# A minibinder against an arginine repressor

This site poses a problem of mixed chemistry: leucines, prolines and alanines lie beside a flexible, acidic loop, so a binder has to cover nonpolar surface while accommodating charged and backbone groups nearby. The target is an arginine repressor from an unclassified Gemmatimonadota bacterium, possibly just one domain of it. All structures and binding effects here are computed estimates, which only experiments could confirm.

Target sequence: MKAKRHAAILQLVRDHQIPNQERLRELLEKEGFEVTQATLSRDMRDLGLIKATADDGTHYYATQDDELLPAPQLAPLVPSLLLRSDSVGTFLVLRTPTGSASALAAALDHENWPEVIGSIAGDDTVLLICKNVPDRQKLARRIAELAGRGR

Starting binder: GADELLRVYRRLVRFSERLIRESRDLSDAERARARRDLRRLRNGFGLAFSRGLYSTALWTAQRYARRARRRYVRDDDDRREIRAIIRELRAVR

Backbone model:
């Protein structure tokens, strides 16, 4: 039954890093669902599956609901979690306590500020990448303003 | 509220410690990566929670739990337990 097959697909995608459609078909067969690649492709489209990227650069199938965690709010995070910032050319480097960089980066991404082309977060460091020095200066000022609000 | 968040977090940590210690399905590299991910959870959650940043602490736990389920959980009993933990995290207000 299509509804049971769709439920199985969603559960498998949530439970495993599934890199390609053949692997998903194999897992479905183990669950008792025999499907053609054409049927599976239509099911995946109907369910709105997306390709996500793991930390190591490999791709896997995910549901949109699983990838839509509400980002934390940036304003309270900066005064609490920002230890320091430093500028190098078009980069702004933010330092946090260990384990806090990913939350700060997620909050920054949610702001979607045009000065930020992209960011990378480690364990205690967020690298923010800007197109030019004026944009980096504007970004640094935005961050400093948020840091001052915590006073 | 905050008491429920801390209780579910502690359940998540205990589950993760047991998984890392006892899983027969993790390679040495995967086990090392899992230990690193758990340390990051403890540091990030602990600091956010202690500073009253409860939505950030919840986000940290949710992100870790979903990634751990995909990366490290192979056994059906463990899969049921991590699913239950994720459901509890979603229910925290």

The binder is an arginine-rich helical protein of 93 residues. Each variant makes swaps in the working design, the best binder so far, and is compared with it.

## Helices 2 and 3 and the surrounding arginines

The first variant, p.Ala48Met with p.Gln62Tyr, is expected to enhance affinity. Binder Ala48 has no steady contact, whereas methionine reaches target Ser100. Binder Gln62 rests against target Leu69; tyrosine keeps that contact, adds Leu68 and hydrogen-bonds to the backbone of Glu67. Binder Leu58 also meets target Leu69, though a few contacts elsewhere lapse. The larger side chains probably cover more surface, but their contributions cannot be separated. Both enter the working design.

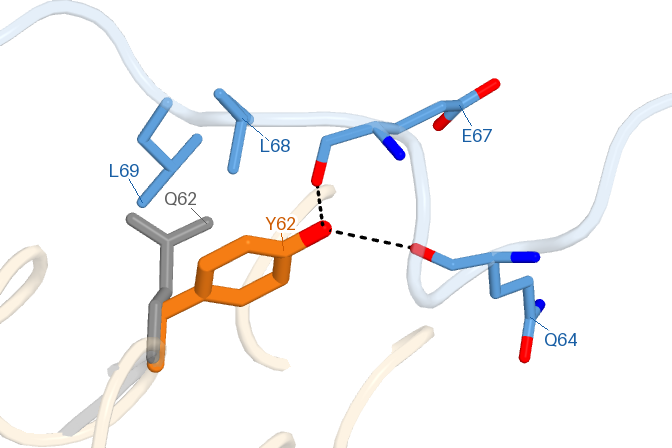
The p.Gln62Tyr swap near target Glu67, Leu68 and Leu69, with the old side chain gray, the new one orange and target residues blue. These views use one predicted model apiece and draw its polar contacts as dashes; a bond that most other predictions lack is treated as absent in the text.

The pair p.Val8Leu and p.Asn43Asp is predicted to be tolerated, without gain. Binder position 8 stays off the interface, and the similarly shaped aspartate lies against target Thr98 as asparagine does. Like other neutral pairs, this one is not kept.

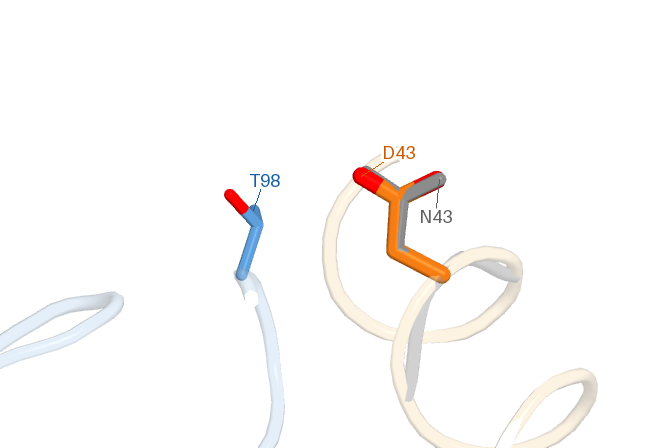
The p.Asn43Asp swap beside target Thr98.

With p.Arg83Lys and p.Arg93Asp, expected affinity is unchanged. Neither binder position holds a steady contact before or after, which may explain why even a charge reversal passes unnoticed.

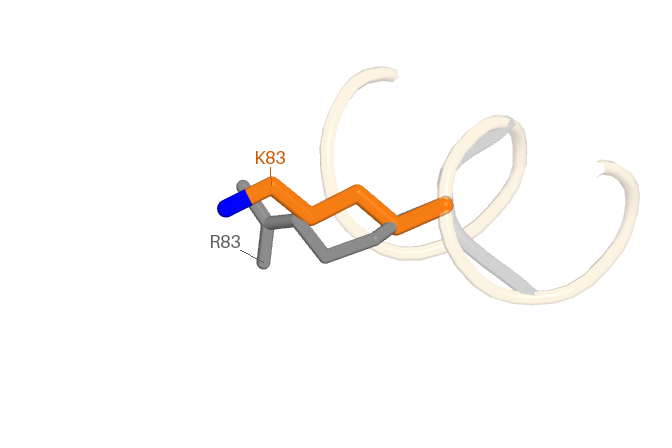
The p.Arg83Lys swap, with no target residue close enough to draw.

Combining p.Arg69Thr and p.Arg70Gln leaves the binder about as likely to bind, by the model. These helix 3 arginines touch the target in the starting design but not steadily in the working one, and their replacements make no lasting contact either.

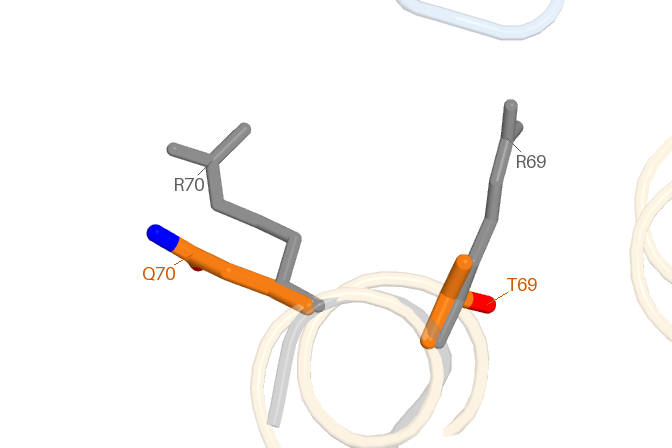
The p.Arg69Thr and p.Arg70Gln swaps, with no target residue close enough to draw.

Next, p.Asn43Gln with p.Arg83Ile is predicted to be tolerated. Glutamine preserves the contact with target Thr98. Isoleucine gives helix 4 new packing against target Leu47 and Gly48, with no evident benefit.

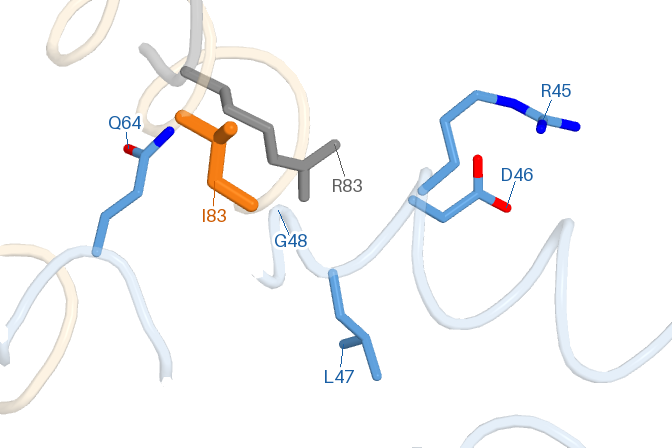
The p.Arg83Ile swap near target Leu47 and Gly48.

## The nonpolar patch

The variant carrying p.Leu53Asp and p.Trp59Tyr is predicted to be severely damaging. Binder Leu53, in the loop between helices 2 and 3, sits on target Leu77 and Leu81, while binder Trp59 spans target Pro72, Ser102, Ala103 and Ala106. The variant cannot be placed with confidence. A charge against leucines and a smaller aromatic ring are both plausible causes.

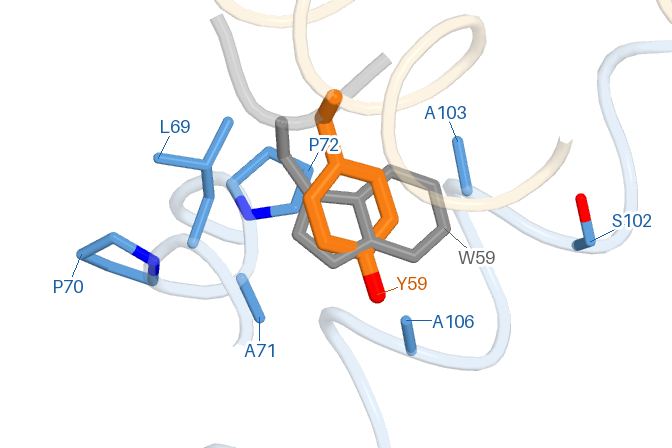
The p.Trp59Tyr swap among target Pro72, Ser102, Ala103 and Ala106.

Together, p.Gly44Leu and p.Met48Ile are expected to reduce affinity sharply. Binder Gly44 grazes target Thr98 and Gly99, and binder Met48 lies on target Ser100; after the swaps, no reliable binding arrangement emerges. Leucine may crowd the target loop, or branched isoleucine may fit less well than flexible methionine.

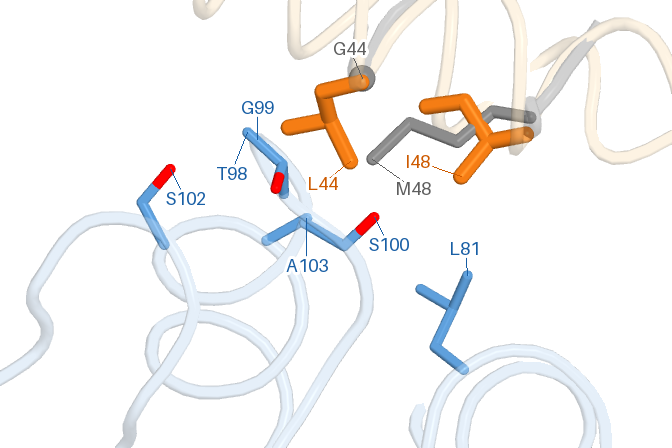
The p.Gly44Leu and p.Met48Ile swaps near target Thr98, Gly99 and Ser100.

## Helix 3 and the acidic loop

Introducing p.Arg70Lys and p.Arg87His makes no appreciable difference to predicted affinity. Neither arginine has a steady partner. The lysine only brushes target Gln17, and the histidine stays clear of the interface.

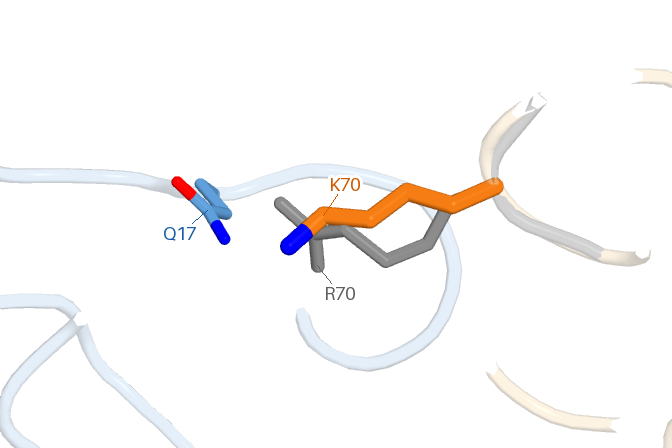
The p.Arg70Lys swap near target Gln17.

A binder with p.Arg66Leu and p.Arg69Ala is less likely to bind, by the model. Binder Arg66 packs against target Leu68, which the shorter leucine scarcely reaches. Binder position 69 has no steady contact either way and has already accepted threonine, so I suspect position 66. The working design keeps both arginines.

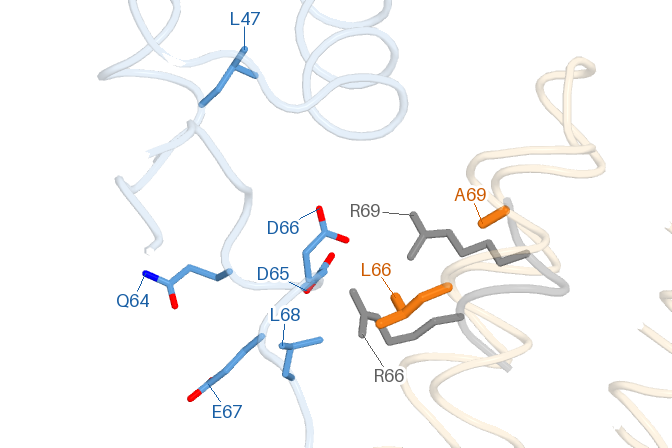
The p.Arg66Leu and p.Arg69Ala swaps beside the target loop from Gln64 to Leu68.

Pairing p.Leu58Pro with p.Arg70Gln is predicted to be highly damaging. Proline gives up the leucine's contact with target Leu69, and binder Tyr62 loses its packing on target Leu68 and its bond to Glu67. New hydrogen bonds, including one from binder Gln70 to target Tyr60, do not compensate. Since Gln70 was tolerated earlier, proline is the likelier cause, perhaps by distorting helix 3.

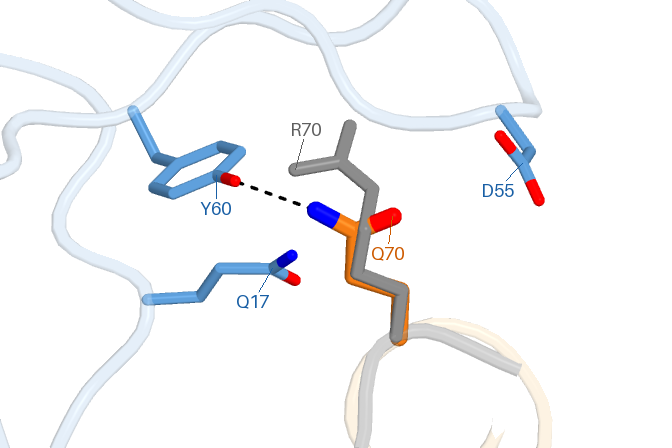
The p.Arg70Gln swap near target Gln17, Asp55 and Tyr60.

## The connecting loop and charged flanks

Making p.Leu53Ala and p.Arg90Val is expected to reduce affinity greatly. Alanine no longer reaches target Leu77 and Leu81, and binder position 90 trades a salt bridge with target Glu67 for packing on Leu68. The binder shifts: its Met48 moves from target Ser100 to Leu81, and its Tyr62 loses the backbone hydrogen bond. This suggests that Leu53 helps seat the interface, although the lost salt bridge could also matter.

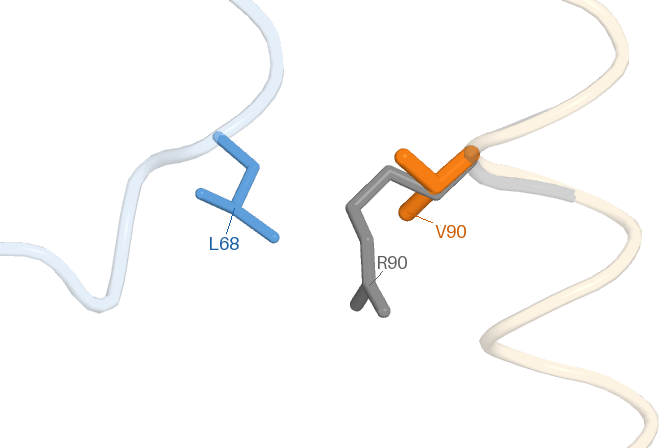
The p.Arg90Val swap beside target Leu68.

The swaps p.Arg40Asp and p.Arg69Lys are predicted to be tolerated. Binder Arg40 forms a salt bridge with target Asp123, and aspartate puts a like charge there instead. Lysine at the previously unengaged position 69 just skims target Arg14. The salt bridge seems to contribute little, perhaps because water screens it.

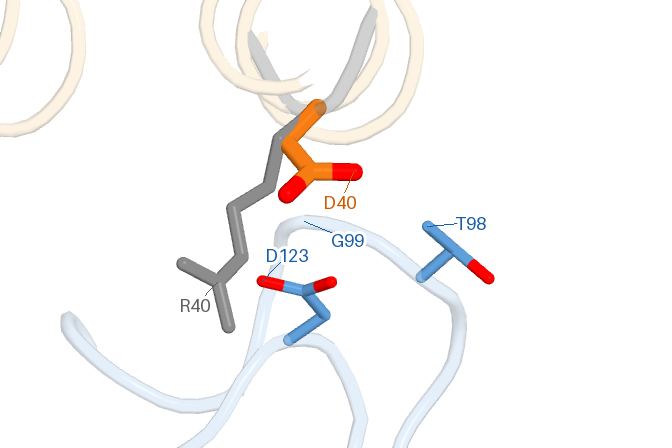
The p.Arg40Asp swap near target Thr98, Gly99 and Asp123.

With p.Tyr62Lys and p.Arg83Lys, the design is far less likely to bind, by the model. Lysine at 62 loses the tyrosine's bond to target Glu67 and its packing on Leu68, retaining only a glancing contact with Leu69. Binder Leu58 also leaves target Leu69. Binder Lys83 gains a salt bridge with target Asp15 and was harmless earlier, which points to the missing ring.

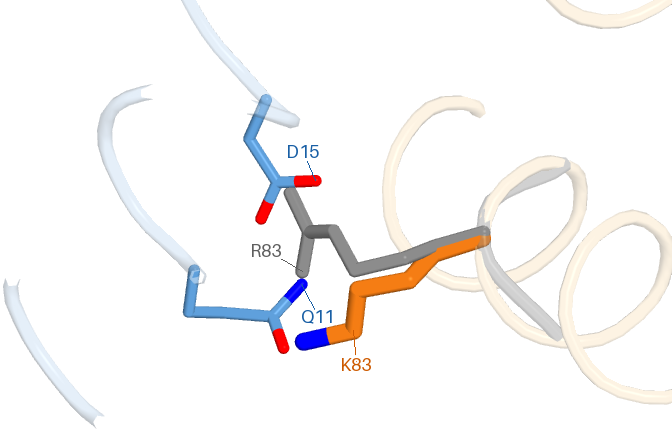
The p.Arg83Lys swap near target Gln11 and Asp15.

A large drop in affinity is expected from p.Leu53Thr with p.Asp76Trp. Threonine fails to hold target Leu77 and Leu81, and binder Met48 again slides from target Ser100 to Leu81. Binder position 76 makes no steady contact with either side chain, so the shortened residue at 53 is the more probable cause.

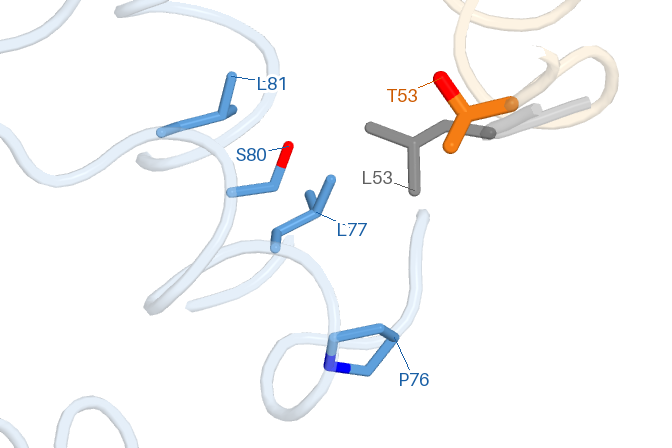
The p.Leu53Thr swap facing target Pro76, Leu77, Ser80 and Leu81.

The combination of p.Arg40Glu and p.Arg63Glu is predicted to be advantageous. Binder Glu40 still packs on target Asp123, with like charges replacing the salt bridge. Binder position 63 exchanges a faint contact with target Ser102 for faint ones with Leu68 and Leu69. Elsewhere, binder Asn43 gains a hydrogen bond to target Thr98, and binder Arg69 a salt bridge with target Asp66. Those may help, but the glutamates' own contacts do not explain the gain. Both swaps join the working design.

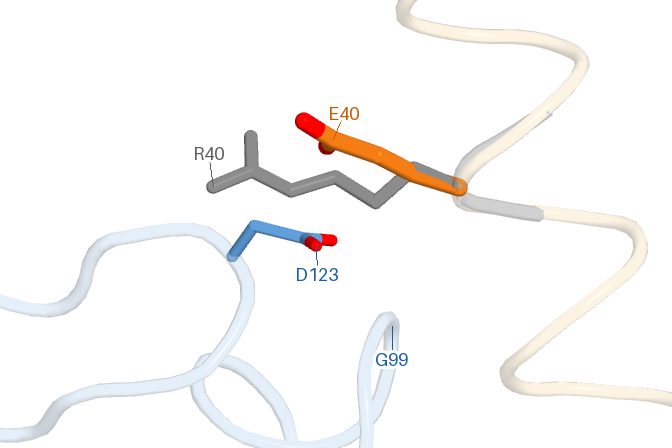
The p.Arg40Glu swap near target Gly99 and Asp123.

## The aromatic and leucine contacts

Adding p.Tyr62Trp and p.Arg90Leu leaves expected affinity about level. Tryptophan retains the hydrogen bond to the target Glu67 backbone and the packing on Leu68 and Leu69, so either ring appears to serve. Binder Leu90 replaces a backbone hydrogen bond to target Glu67 with packing on Glu67 and Leu69. The working design is unchanged.

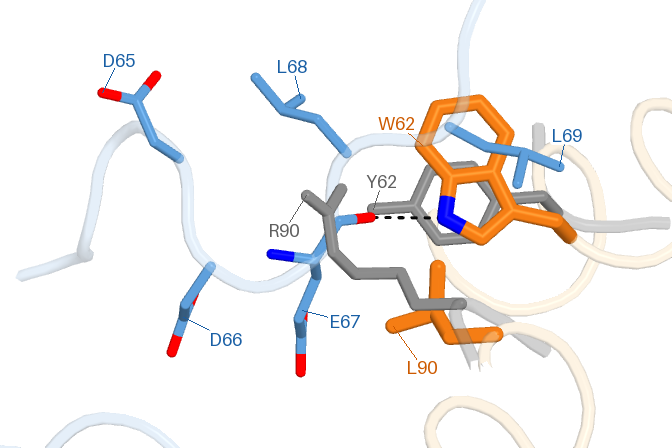
The p.Tyr62Trp and p.Arg90Leu swaps along target Glu67, Leu68 and Leu69.

For p.Leu53Ser with p.Arg66Ala, the predicted damage is severe. Serine abandons target Leu77 and Leu81, and alanine cannot make the arginine's hydrogen bond to the target Asp66 backbone. Binder Met48 once more drifts to target Leu81, and binder Asn43 loses its bond to target Thr98. Either swap could contribute.

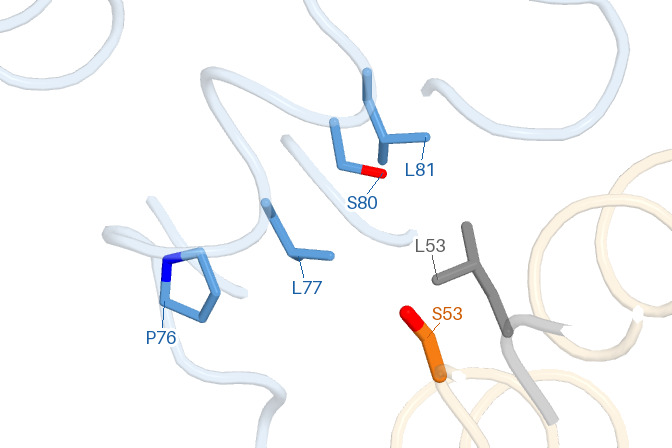
The p.Leu53Ser swap facing target Pro76, Leu77, Ser80 and Leu81.

Combining p.Leu53Thr with p.Thr60Trp makes the design much less likely to bind, by the model. The swaps remove the leucine that covers target Leu77 and Leu81 and put a bulky ring where binder Thr60 only grazes target Ala103. No dependable pose results. Tryptophan may be too large, but Thr53 has already featured in a steep loss, so its separate effect is unknown.

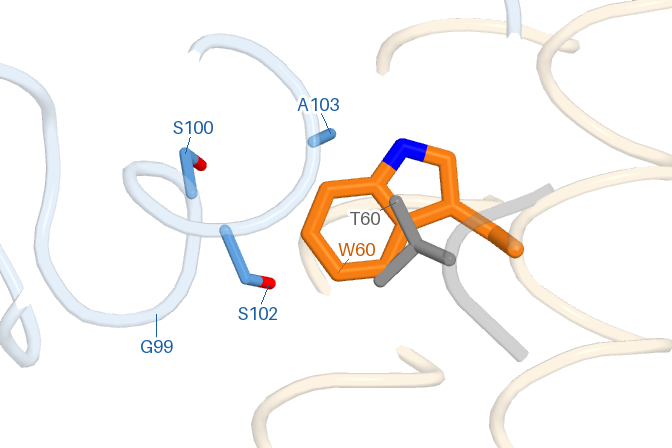
The p.Thr60Trp swap near target Gly99, Ser100, Ser102 and Ala103.

## What this surface asks of a binder

The best design overall carries p.Arg40Glu, p.Ala48Met, p.Gln62Tyr and p.Arg63Glu. It is far more likely to bind than the starting design, by the model, and its interface is predicted with confidence.

Final binder: GADELLRVYRRLVRFSERLIRESRDLSDAERARARRDLRELRNGFGLMFSRGLYSTALWTAYEYARRARRRYVRDDDDRREIRAIIRELRAVR

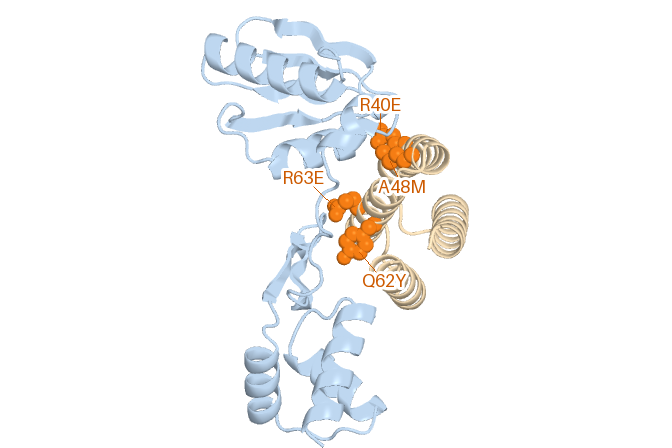
The final complex, with the target pale blue, the binder pale orange and side chains that differ from the start as orange spheres.

The predictions favor nonpolar coverage: binder Leu53 on target Leu77 and Leu81, binder Trp59 between target Pro72 and the helix bearing Ala103, and binder Met48 against target Ser100. Leu53 has the most consistent support, since every variant putting a smaller or polar residue there fares much worse, though each includes another swap.

Along the target's acidic loop, the predictions favor Leu58, an aromatic hydrogen-bond donor such as tyrosine or tryptophan at binder position 62, and the long reach of Arg66. Salt bridges appear less decisive: glutamates at binder positions 40 and 63 are favored as a pair, and positions 69, 70 and 83 accept varied side chains. The changes to avoid, on this evidence, are shrinking Leu53, giving up the ring at 62 and putting proline in helix 3, with added bulk at 44 or 60 also suspect.